A surface that mixes small hydroxyl groups, exposed hydrophobic side chains and flexible arginines poses a difficult chemical problem: a binder must cover the nonpolar parts while compensating every polar group it takes away from water. The target here is such a surface, on a CopY family transcriptional regulator from Actinomycetes, and the starting design is a helical minibinder of 92 residues.

Target sequence: MSTSHSADDDKDDKPVRRRPGQLEAEVMRVLGAASGPLTPGEVRDVLDPAGALSYSTVVTALSRLHEKAVVTRHRGDGRAFRYGALSDPAGLVAERMRRLLAREPDRASVLRRFVSTLDAGDEQVLRDLLSEPE

Starting design: HPEIDALFSSDFQQLFRSFARKIISEFREFARNNPDSKESKERFQAFQDDAFLEFDRAIREYFRENGFTDIDDDTYDLIDAAFEAALAELAQ

Here is the predicted structure of the unmutated complex.
Amino acid sequence: MSTSHSADDDKDDKPVRRRPGQLEAEVMRVLGAASGPLTPGEVRDVLDPAGALSYSTVVTALSRLHEKAVVTRHRGDGRAFRYGALSDPAGLVAERMRRLLAREPDRASVLRRFVSTLDAGDEQVLRDLLSEPE
Amino acid sequence: HPEIDALFSSDFQQLFRSFARKIISEFREFARNNPDSKESKERFQAFQDDAFLEFDRAIREYFRENGFTDIDDDTYDLIDAAFEAALAELAQ
Repeated sequence: MSTSHSADDDKDDKPVRRRPGQLEAEVMRVLGAASGPLTPGEVRDVLDPAGALSYSTVVTALSRLHEKAVVTRHRGDGRAFRYGALSDPAGLVAERMRRLLAREPDRASVLRRFVSTLDAGDEQVLRDLLSEPE
Repeated sequence: HPEIDALFSSDFQQLFRSFARKIISEFREFARNNPDSKESKERFQAFQDDAFLEFDRAIREYFRENGFTDIDDDTYDLIDAAFEAALAELAQ
């Protein structure tokens, strides 16, 4: 019933290209499967053995993931950075929450509604955290 | 997408092209001063990382100055593709 492709003959071109945002998910999968931290070149080699991804595209994706606090980043003297997946489930959930909030034009309204749904235990944890000196 | 419209502004195009030229010039200078060896290759990768991170920081600052505090993934993909095209053109 469904059609898979147009009349084009080039079936090797079936996946047109990576969807927006898909690169970061793929990088996280590669880092999560690795036995230790990887350089951007090593990540690229796993993601794209055919050589379609540039080094700079992988570096900037890793930079974005690091800014989101979902990967670690470490460099020894004069060496490329090495990145590792954060396997902390709470950290990954917290980053997703941050992203959802950041896209909202009225963040105060969203936060108010979120807080109103907390049970008493979670509300107390939040109050304790906001009261801590930094 | 207002972030995509910002990509086509003359201010962004000037910033973008200026930065791509700076990076290409720095890569060429590095290559001239660091002959091909195992140690030079490792230092070049570190240099590449720093250069591309500086580029990424500059892009985020440009968007922040124009009222965008979060750049969506579609916009990043366009920026990355345009930057790679500019690097390839300037490297010729």

The binder meets the target through its third and fourth helices. The site includes a target helix running through Tyr55, Ser56, Val59, Thr60 and Arg64, and a loop bearing Arg75, Arg79 and Phe81. Every structure, and every verdict on whether an edit helps, harms or leaves binding alone, comes from computation rather than measurement. Each step edits the running best and is compared with it.

The first step, Asp80Glu, sharply decreases predicted affinity. Asp80, on the binder's fourth helix, hydrogen-bonds to target Thr60. Glutamate keeps the charge but carries it one methylene farther, which may be too far for this spot, although the variant has no reliable pose to confirm it.

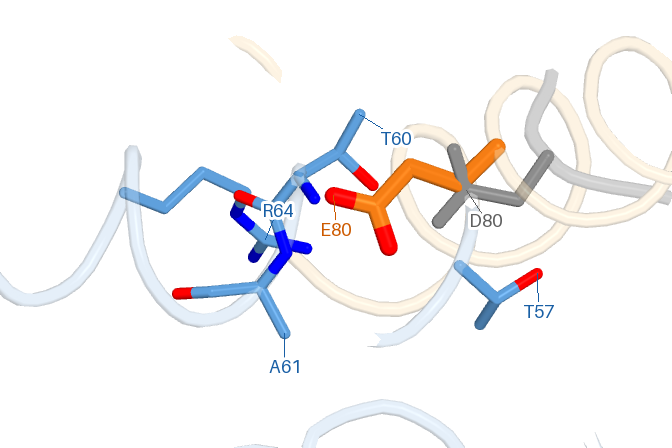
Asp80Glu overlaid on the earlier pose near target Thr57, Thr60 and Arg64, with the old side chain gray, the new one orange and target residues blue. Each close-up shows one of several predicted models, with close polar atoms joined by dashes; some don't hold up in repeat predictions, and the text doesn't count them.

Arg60Leu, Asp70Gln and Asp74Trp come next, and predicted affinity decreases. In the starting design, binder Arg60 forms a salt bridge with target Glu67, Asp70 grazes target Arg99 from a loop, and Asp74 rests against target Pro20. Leucine cannot keep the salt bridge, but with simultaneous edits and an uncertain pose, the cause remains open.

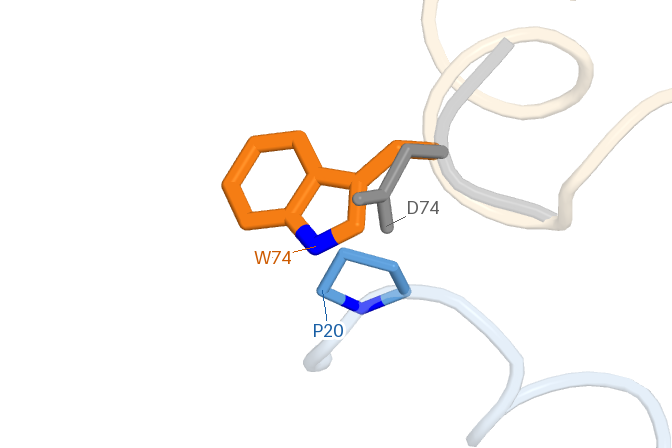
Asp74Trp overlaid on the earlier pose beside target Pro20.

With Gln48Met, predicted affinity decreases. Gln48, on the binder's third helix, lies against target Tyr55. Methionine might seem a natural partner for an aromatic ring, yet the variant cannot be placed with confidence, and the contacts offer no explanation.

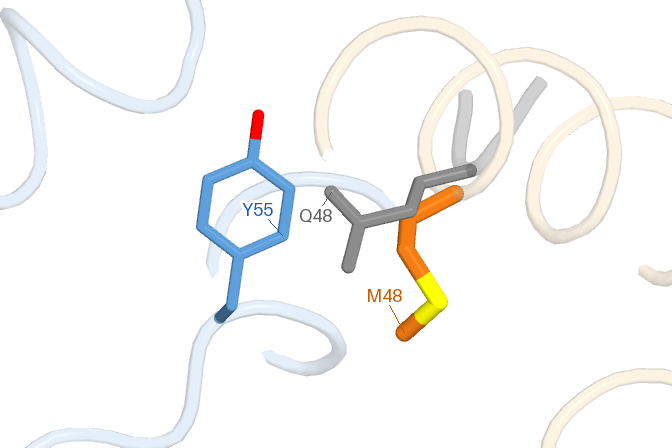
Gln48Met beside target Tyr55.

Tyr76Asp brings a large decrease in predicted affinity. On the binder's fourth helix, Tyr76 lies against target Arg64. No dependable pose emerges for the aspartate, but a broad ring plausibly serves this position better than a short acid, despite the opposite charge nearby.

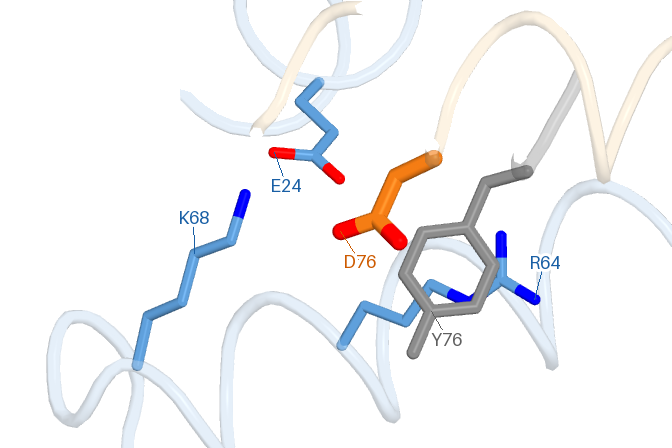
Tyr76Asp among target Glu24, Arg64 and Lys68.

The fifth step combines Ser18Glu, Gln48Met and Asp73Glu, and predicted affinity increases, so all three enter the running best. Binder Asp73 lay against target Pro20 and Gly21, close to the like charge of Glu24. In a shifted pose, Glu73 instead packs and forms a salt bridge with target Arg64, which binder Asp77 now also engages. Binder Asp49 and Asp56 lose hydrogen bonds to the target's Phe81 backbone and Ser63, respectively, and neither Glu18 nor Met48 makes steady contact. Exchanging repulsion for attraction is a likely benefit, though no edit is isolated.

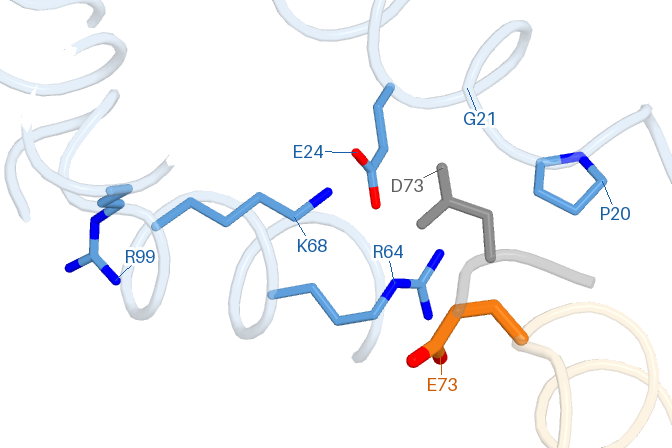
Asp73Glu with target Pro20, Gly21, Glu24, Arg64 and Lys68.

Predicted affinity decreases steeply with Glu73Asn. The binder's new amide still lies against target Arg64 and hydrogen-bonds to both it and Glu24, but the salt bridge is gone. Taken with the earlier aspartate, this suggests that position 73 needs both negative charge and reach.

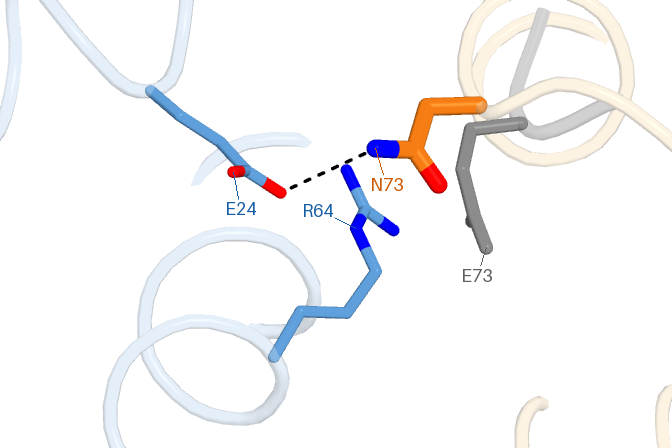
Glu73Asn with target Glu24 and Arg64.

Arg43Asn, Phe52Leu and Glu84Asp together cause a large decrease in predicted affinity and leave the pose unresolved. Binder Arg43 sat near the like charge of target Arg79, Phe52 covered target Tyr55, Ser56 and Val59, and Glu84 hydrogen-bonded to target Ser56. Shrinking the ring or shortening the acid could outweigh any relief of repulsion.

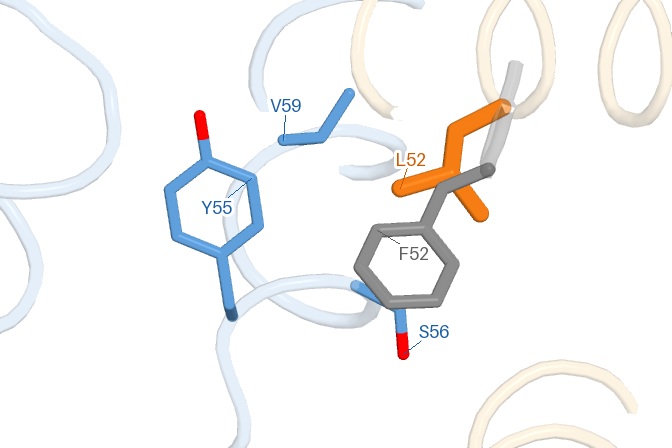
Phe52Leu with target Tyr55, Ser56 and Val59.

Asp80Asn increases predicted affinity and is carried forward. Binder Asp80 was by now hydrogen-bonding to target Ser56 through its backbone, whereas Asn80 only brushes Ser56 and Thr60. No new contact explains the gain. Since glutamate fared badly here, a compact neutral group may simply be cheaper to shield from water than a carboxylate.

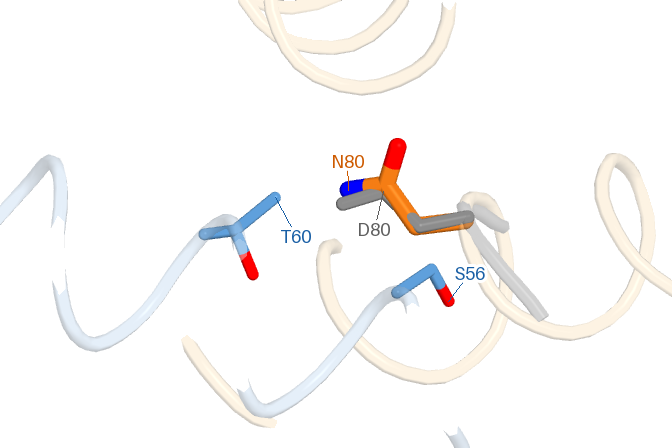
Asp80Asn near target Ser56 and Thr60, with the old binder overlaid on the new pose.

The ninth step makes Glu42Lys, Gln45Glu and Ala46Gly on the binder's third helix, and predicted affinity decreases. Lys42 settles against target Gly78, bringing positive charge to an arginine-rich loop that Glu42 only skirted. Glu45 loses the glutamine's hydrogen bond to target Tyr55, and Gly46 gives up the alanine's packing against target Arg79 and Ala80. Any of these could contribute.

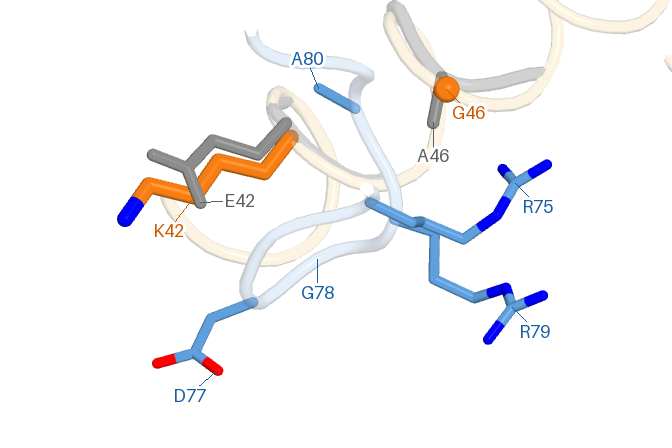
Ala46Gly and Glu42Lys beside target Arg75, Asp77, Gly78, Arg79 and Ala80.

A decrease in predicted affinity follows Asp49Ser. Binder Asp49 packed against and hydrogen-bonded to target Tyr55, while serine scarcely reaches it. Binder Gln45 also loses its bond to Tyr55, and Phe52 its contact with target Val59. Serine seems too small to support this cluster.

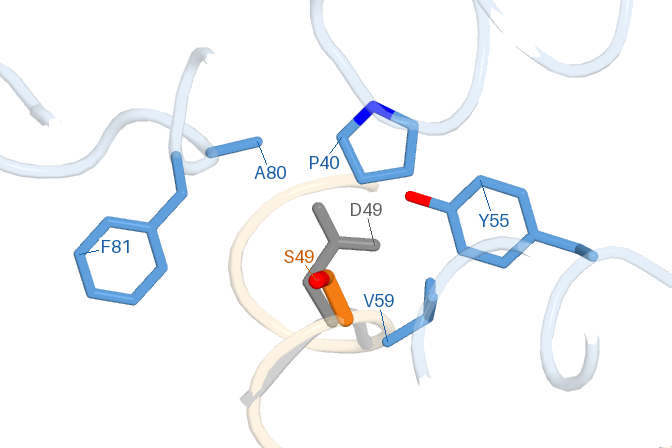
Asp49Ser among target Pro40, Tyr55, Val59, Ala80 and Phe81.

When Glu3Asn, Asp49Glu and Phe52Ala are combined, predicted affinity decreases. Binder position 3 makes no steady contact either way. Glu49 leaves target Tyr55 to pack against Pro40, Val59 and Phe81, hydrogen-bonding to Tyr83 and the Phe81 backbone. Ala52 still meets target Ser56 and Val59 but no longer covers Tyr55. The missing ring may cost more than the longer acid gains.

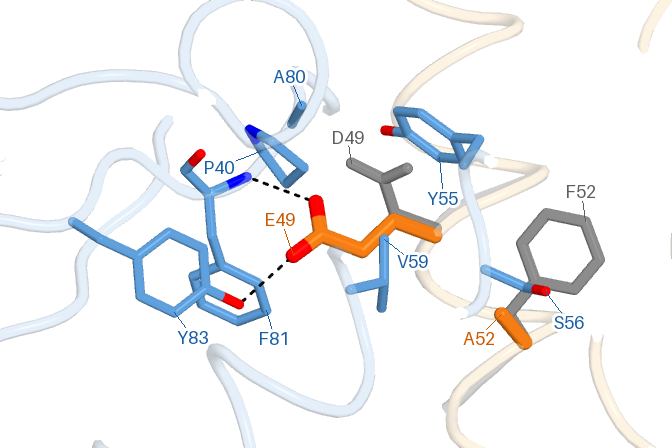
Asp49Glu and Phe52Ala with target Pro40, Tyr55, Ser56, Val59, Phe81 and Tyr83.

Asp50Asn decreases predicted affinity. Asp50, on the binder's third helix, forms a salt bridge with target Arg75, whereas asparagine finds no lasting partner. Because the two are nearly the same shape, charge is probably what matters.

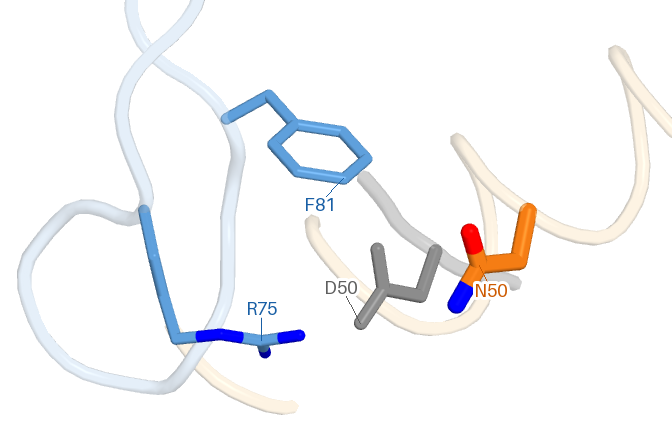
Asp50Asn near target Arg75 and Phe81.

For Asp56Tyr, the decrease in predicted affinity is large. Binder Asp56 rested on target Thr60; tyrosine extends across Ser63, Arg64 and Glu67 as well, hydrogen-bonding to the last. The pose shifts, however, and binder Asp49 and Glu73 stop packing against target Tyr55 and Arg64, respectively. The ring appears to win local contacts at the expense of the wider fit.

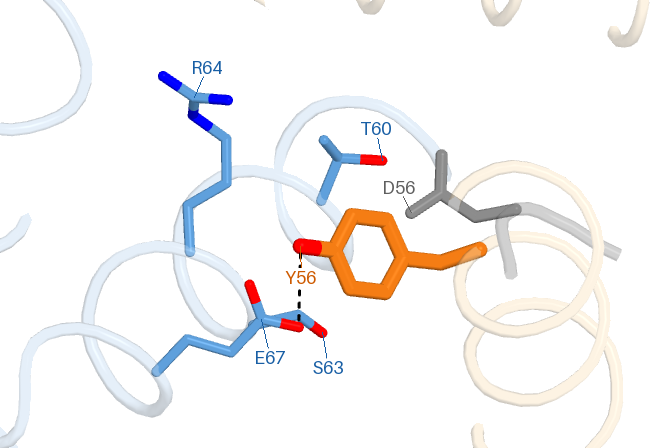
Asp56Tyr with target Thr60, Ser63, Arg64 and Glu67.

The fourteenth step joins Gln45Glu, Ala46Gly and Asp49Glu; predicted affinity increases, and the variant becomes the running best. Binder Glu49 again reaches target Pro40, Val59, Phe81 and Tyr83. Glu45 keeps the glutamine's hydrogen bond to target Tyr55 and adds one to the Gly41 backbone. Gly46 loses the alanine's packing, but binder Glu39 and Glu42 now engage target Arg79, perhaps because the loop has more room. Each edit appeared earlier in a losing combination. Here Glu42 and Phe52 are intact, and the credit belongs to the set.

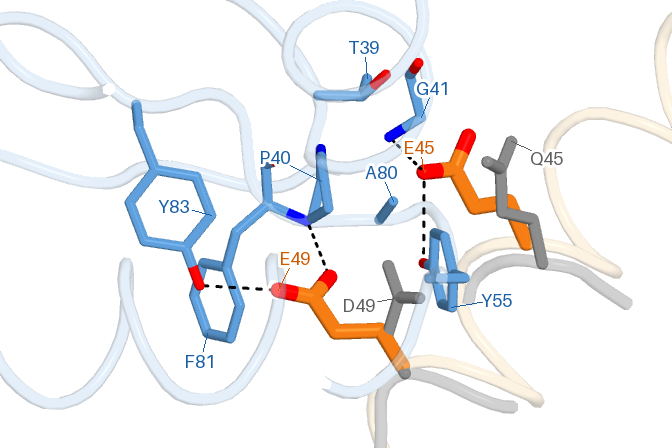
Asp49Glu and Gln45Glu with target Pro40, Gly41, Tyr55, Ala80, Phe81 and Tyr83.

With Glu84Gln, predicted affinity decreases greatly. Glu84, on the binder's fourth helix, hydrogen-bonds to the side chain of target Ser56 and the backbones of Tyr55 and Ser56. Glutamine retains only the side-chain bond. Exposed backbone NH groups at the start of a helix favor a carboxylate, which likely explains why an amide of equal length falls short.

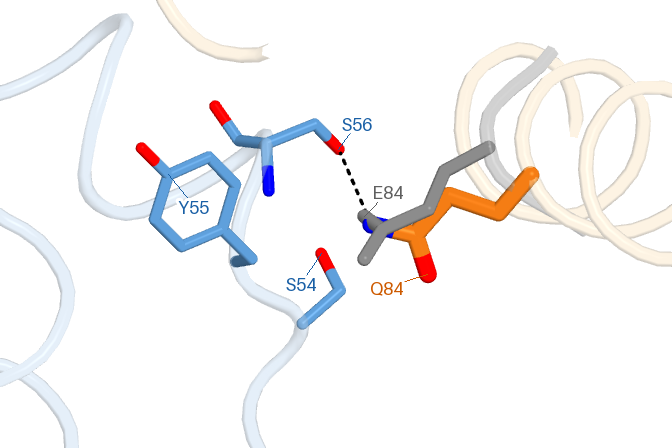
Glu84Gln with target Ser54, Tyr55 and Ser56.

Leu15Phe, Phe19Gln and Asp56Leu decrease predicted affinity. The first two sit on the binder's second helix without steady target contact, and Leu56 rests on target Thr60 as aspartate did. In a shifted pose, binder Glu39 loses its salt bridge to target Arg79, and Phe52 slips off target Tyr55. Either altered packing within the binder or the leucine could be responsible.

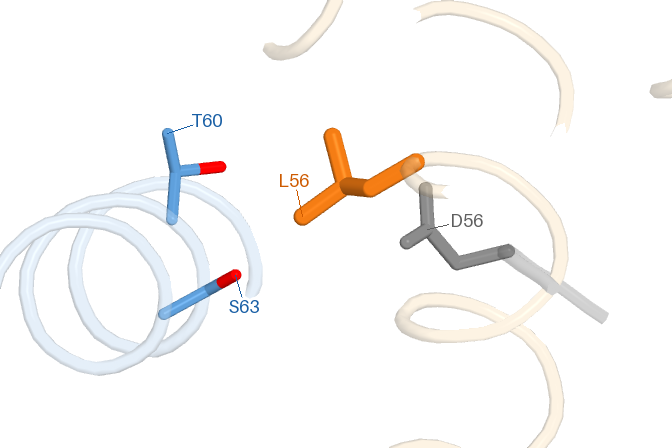
Asp56Leu near target Thr60 and Ser63.

Combining Glu42Lys, Phe52Gln and Glu84Pro produces a steep decrease in predicted affinity, with no trustworthy pose. The binder loses the acid paired with target Arg79, the ring covering target Tyr55 and the carboxylate bonded to target Ser56. Proline may also distort the fourth helix. These effects cannot be separated.

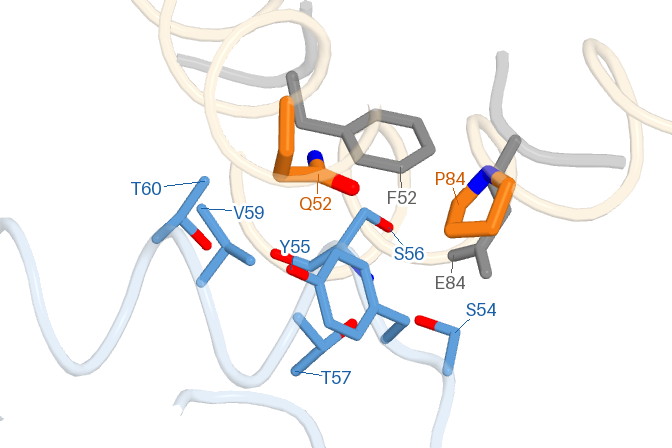
Glu84Pro and Phe52Gln overlaid on the earlier pose near target Ser54, Tyr55, Ser56 and Val59.

Ile24Val leaves predicted affinity essentially unchanged and is not retained. Neither side chain makes steady target contact from the binder's second helix, and the loss of one carbon there seems to be tolerated.

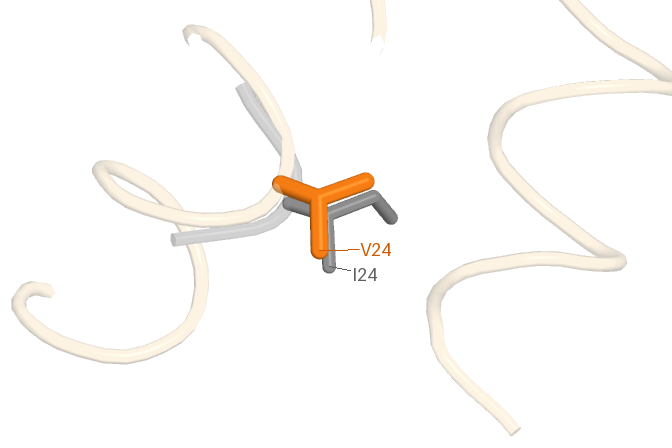
Ile24Val, with no target residue close enough to be drawn.

Predicted affinity decreases with Arg43Tyr. Binder Arg43 hydrogen-bonds to the backbone of target Asp77, despite lying near the positive Arg79. Tyrosine packs against target Gly78 and Arg79 instead, but that hydrogen bond disappears, as do the salt bridges from binder Glu39 and Glu42 to Arg79. Removing an apparent repulsion seems to unsettle the surrounding network.

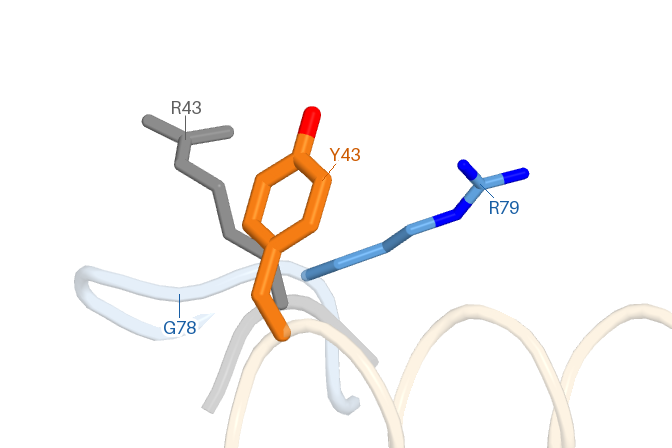
Arg43Tyr beside target Gly78 and Arg79, with the old binder overlaid on the new pose.

The best design overall is that of the fourteenth step, carrying Ser18Glu, Gln45Glu, Ala46Gly, Gln48Met, Asp49Glu, Asp73Glu and Asp80Asn. Its predicted affinity is far above that of the start, and its interface is modelled with confidence.

Final design: HPEIDALFSSDFQQLFREFARKIISEFREFARNNPDSKESKERFEGFMEDAFLEFDRAIREYFRENGFTDIDEDTYDLINAAFEAALAELAQ

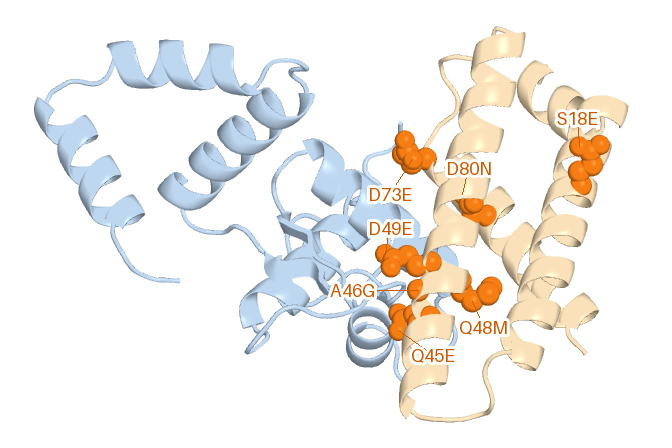
The whole final complex, with the target pale blue, the binder pale orange and side chains that differ from the start as orange spheres.

The predictions favor a binder with precisely placed acids around a small hydrophobic center. Single edits argue most clearly for glutamate at binder position 73, facing target Arg64; aspartate at 50, facing Arg75; and glutamate at 84, facing the backbone of Tyr55 and Ser56. Amides do worse at all three, whereas position 80, near target Ser56 and Thr60, prefers asparagine to an acid. Evidence from combined edits supports Phe52 over target Tyr55, and Glu45 and Glu49, accompanied by Gly46, reaching toward the target's Gly41, Phe81 and Tyr83. Binder Glu39 and Glu42 pair with target Arg79, and Arg43 beside them is better kept than exchanged for tyrosine.

The predictions disfavor serine at binder position 49, a bulky ring at 56 and an aspartate in place of Tyr76. Every variant lacking Phe52 or carrying Lys42 also fares worse, though always with other edits present. On this target, added contacts appear useful only when the existing salt bridges and backbone hydrogen bonds are largely preserved or replaced.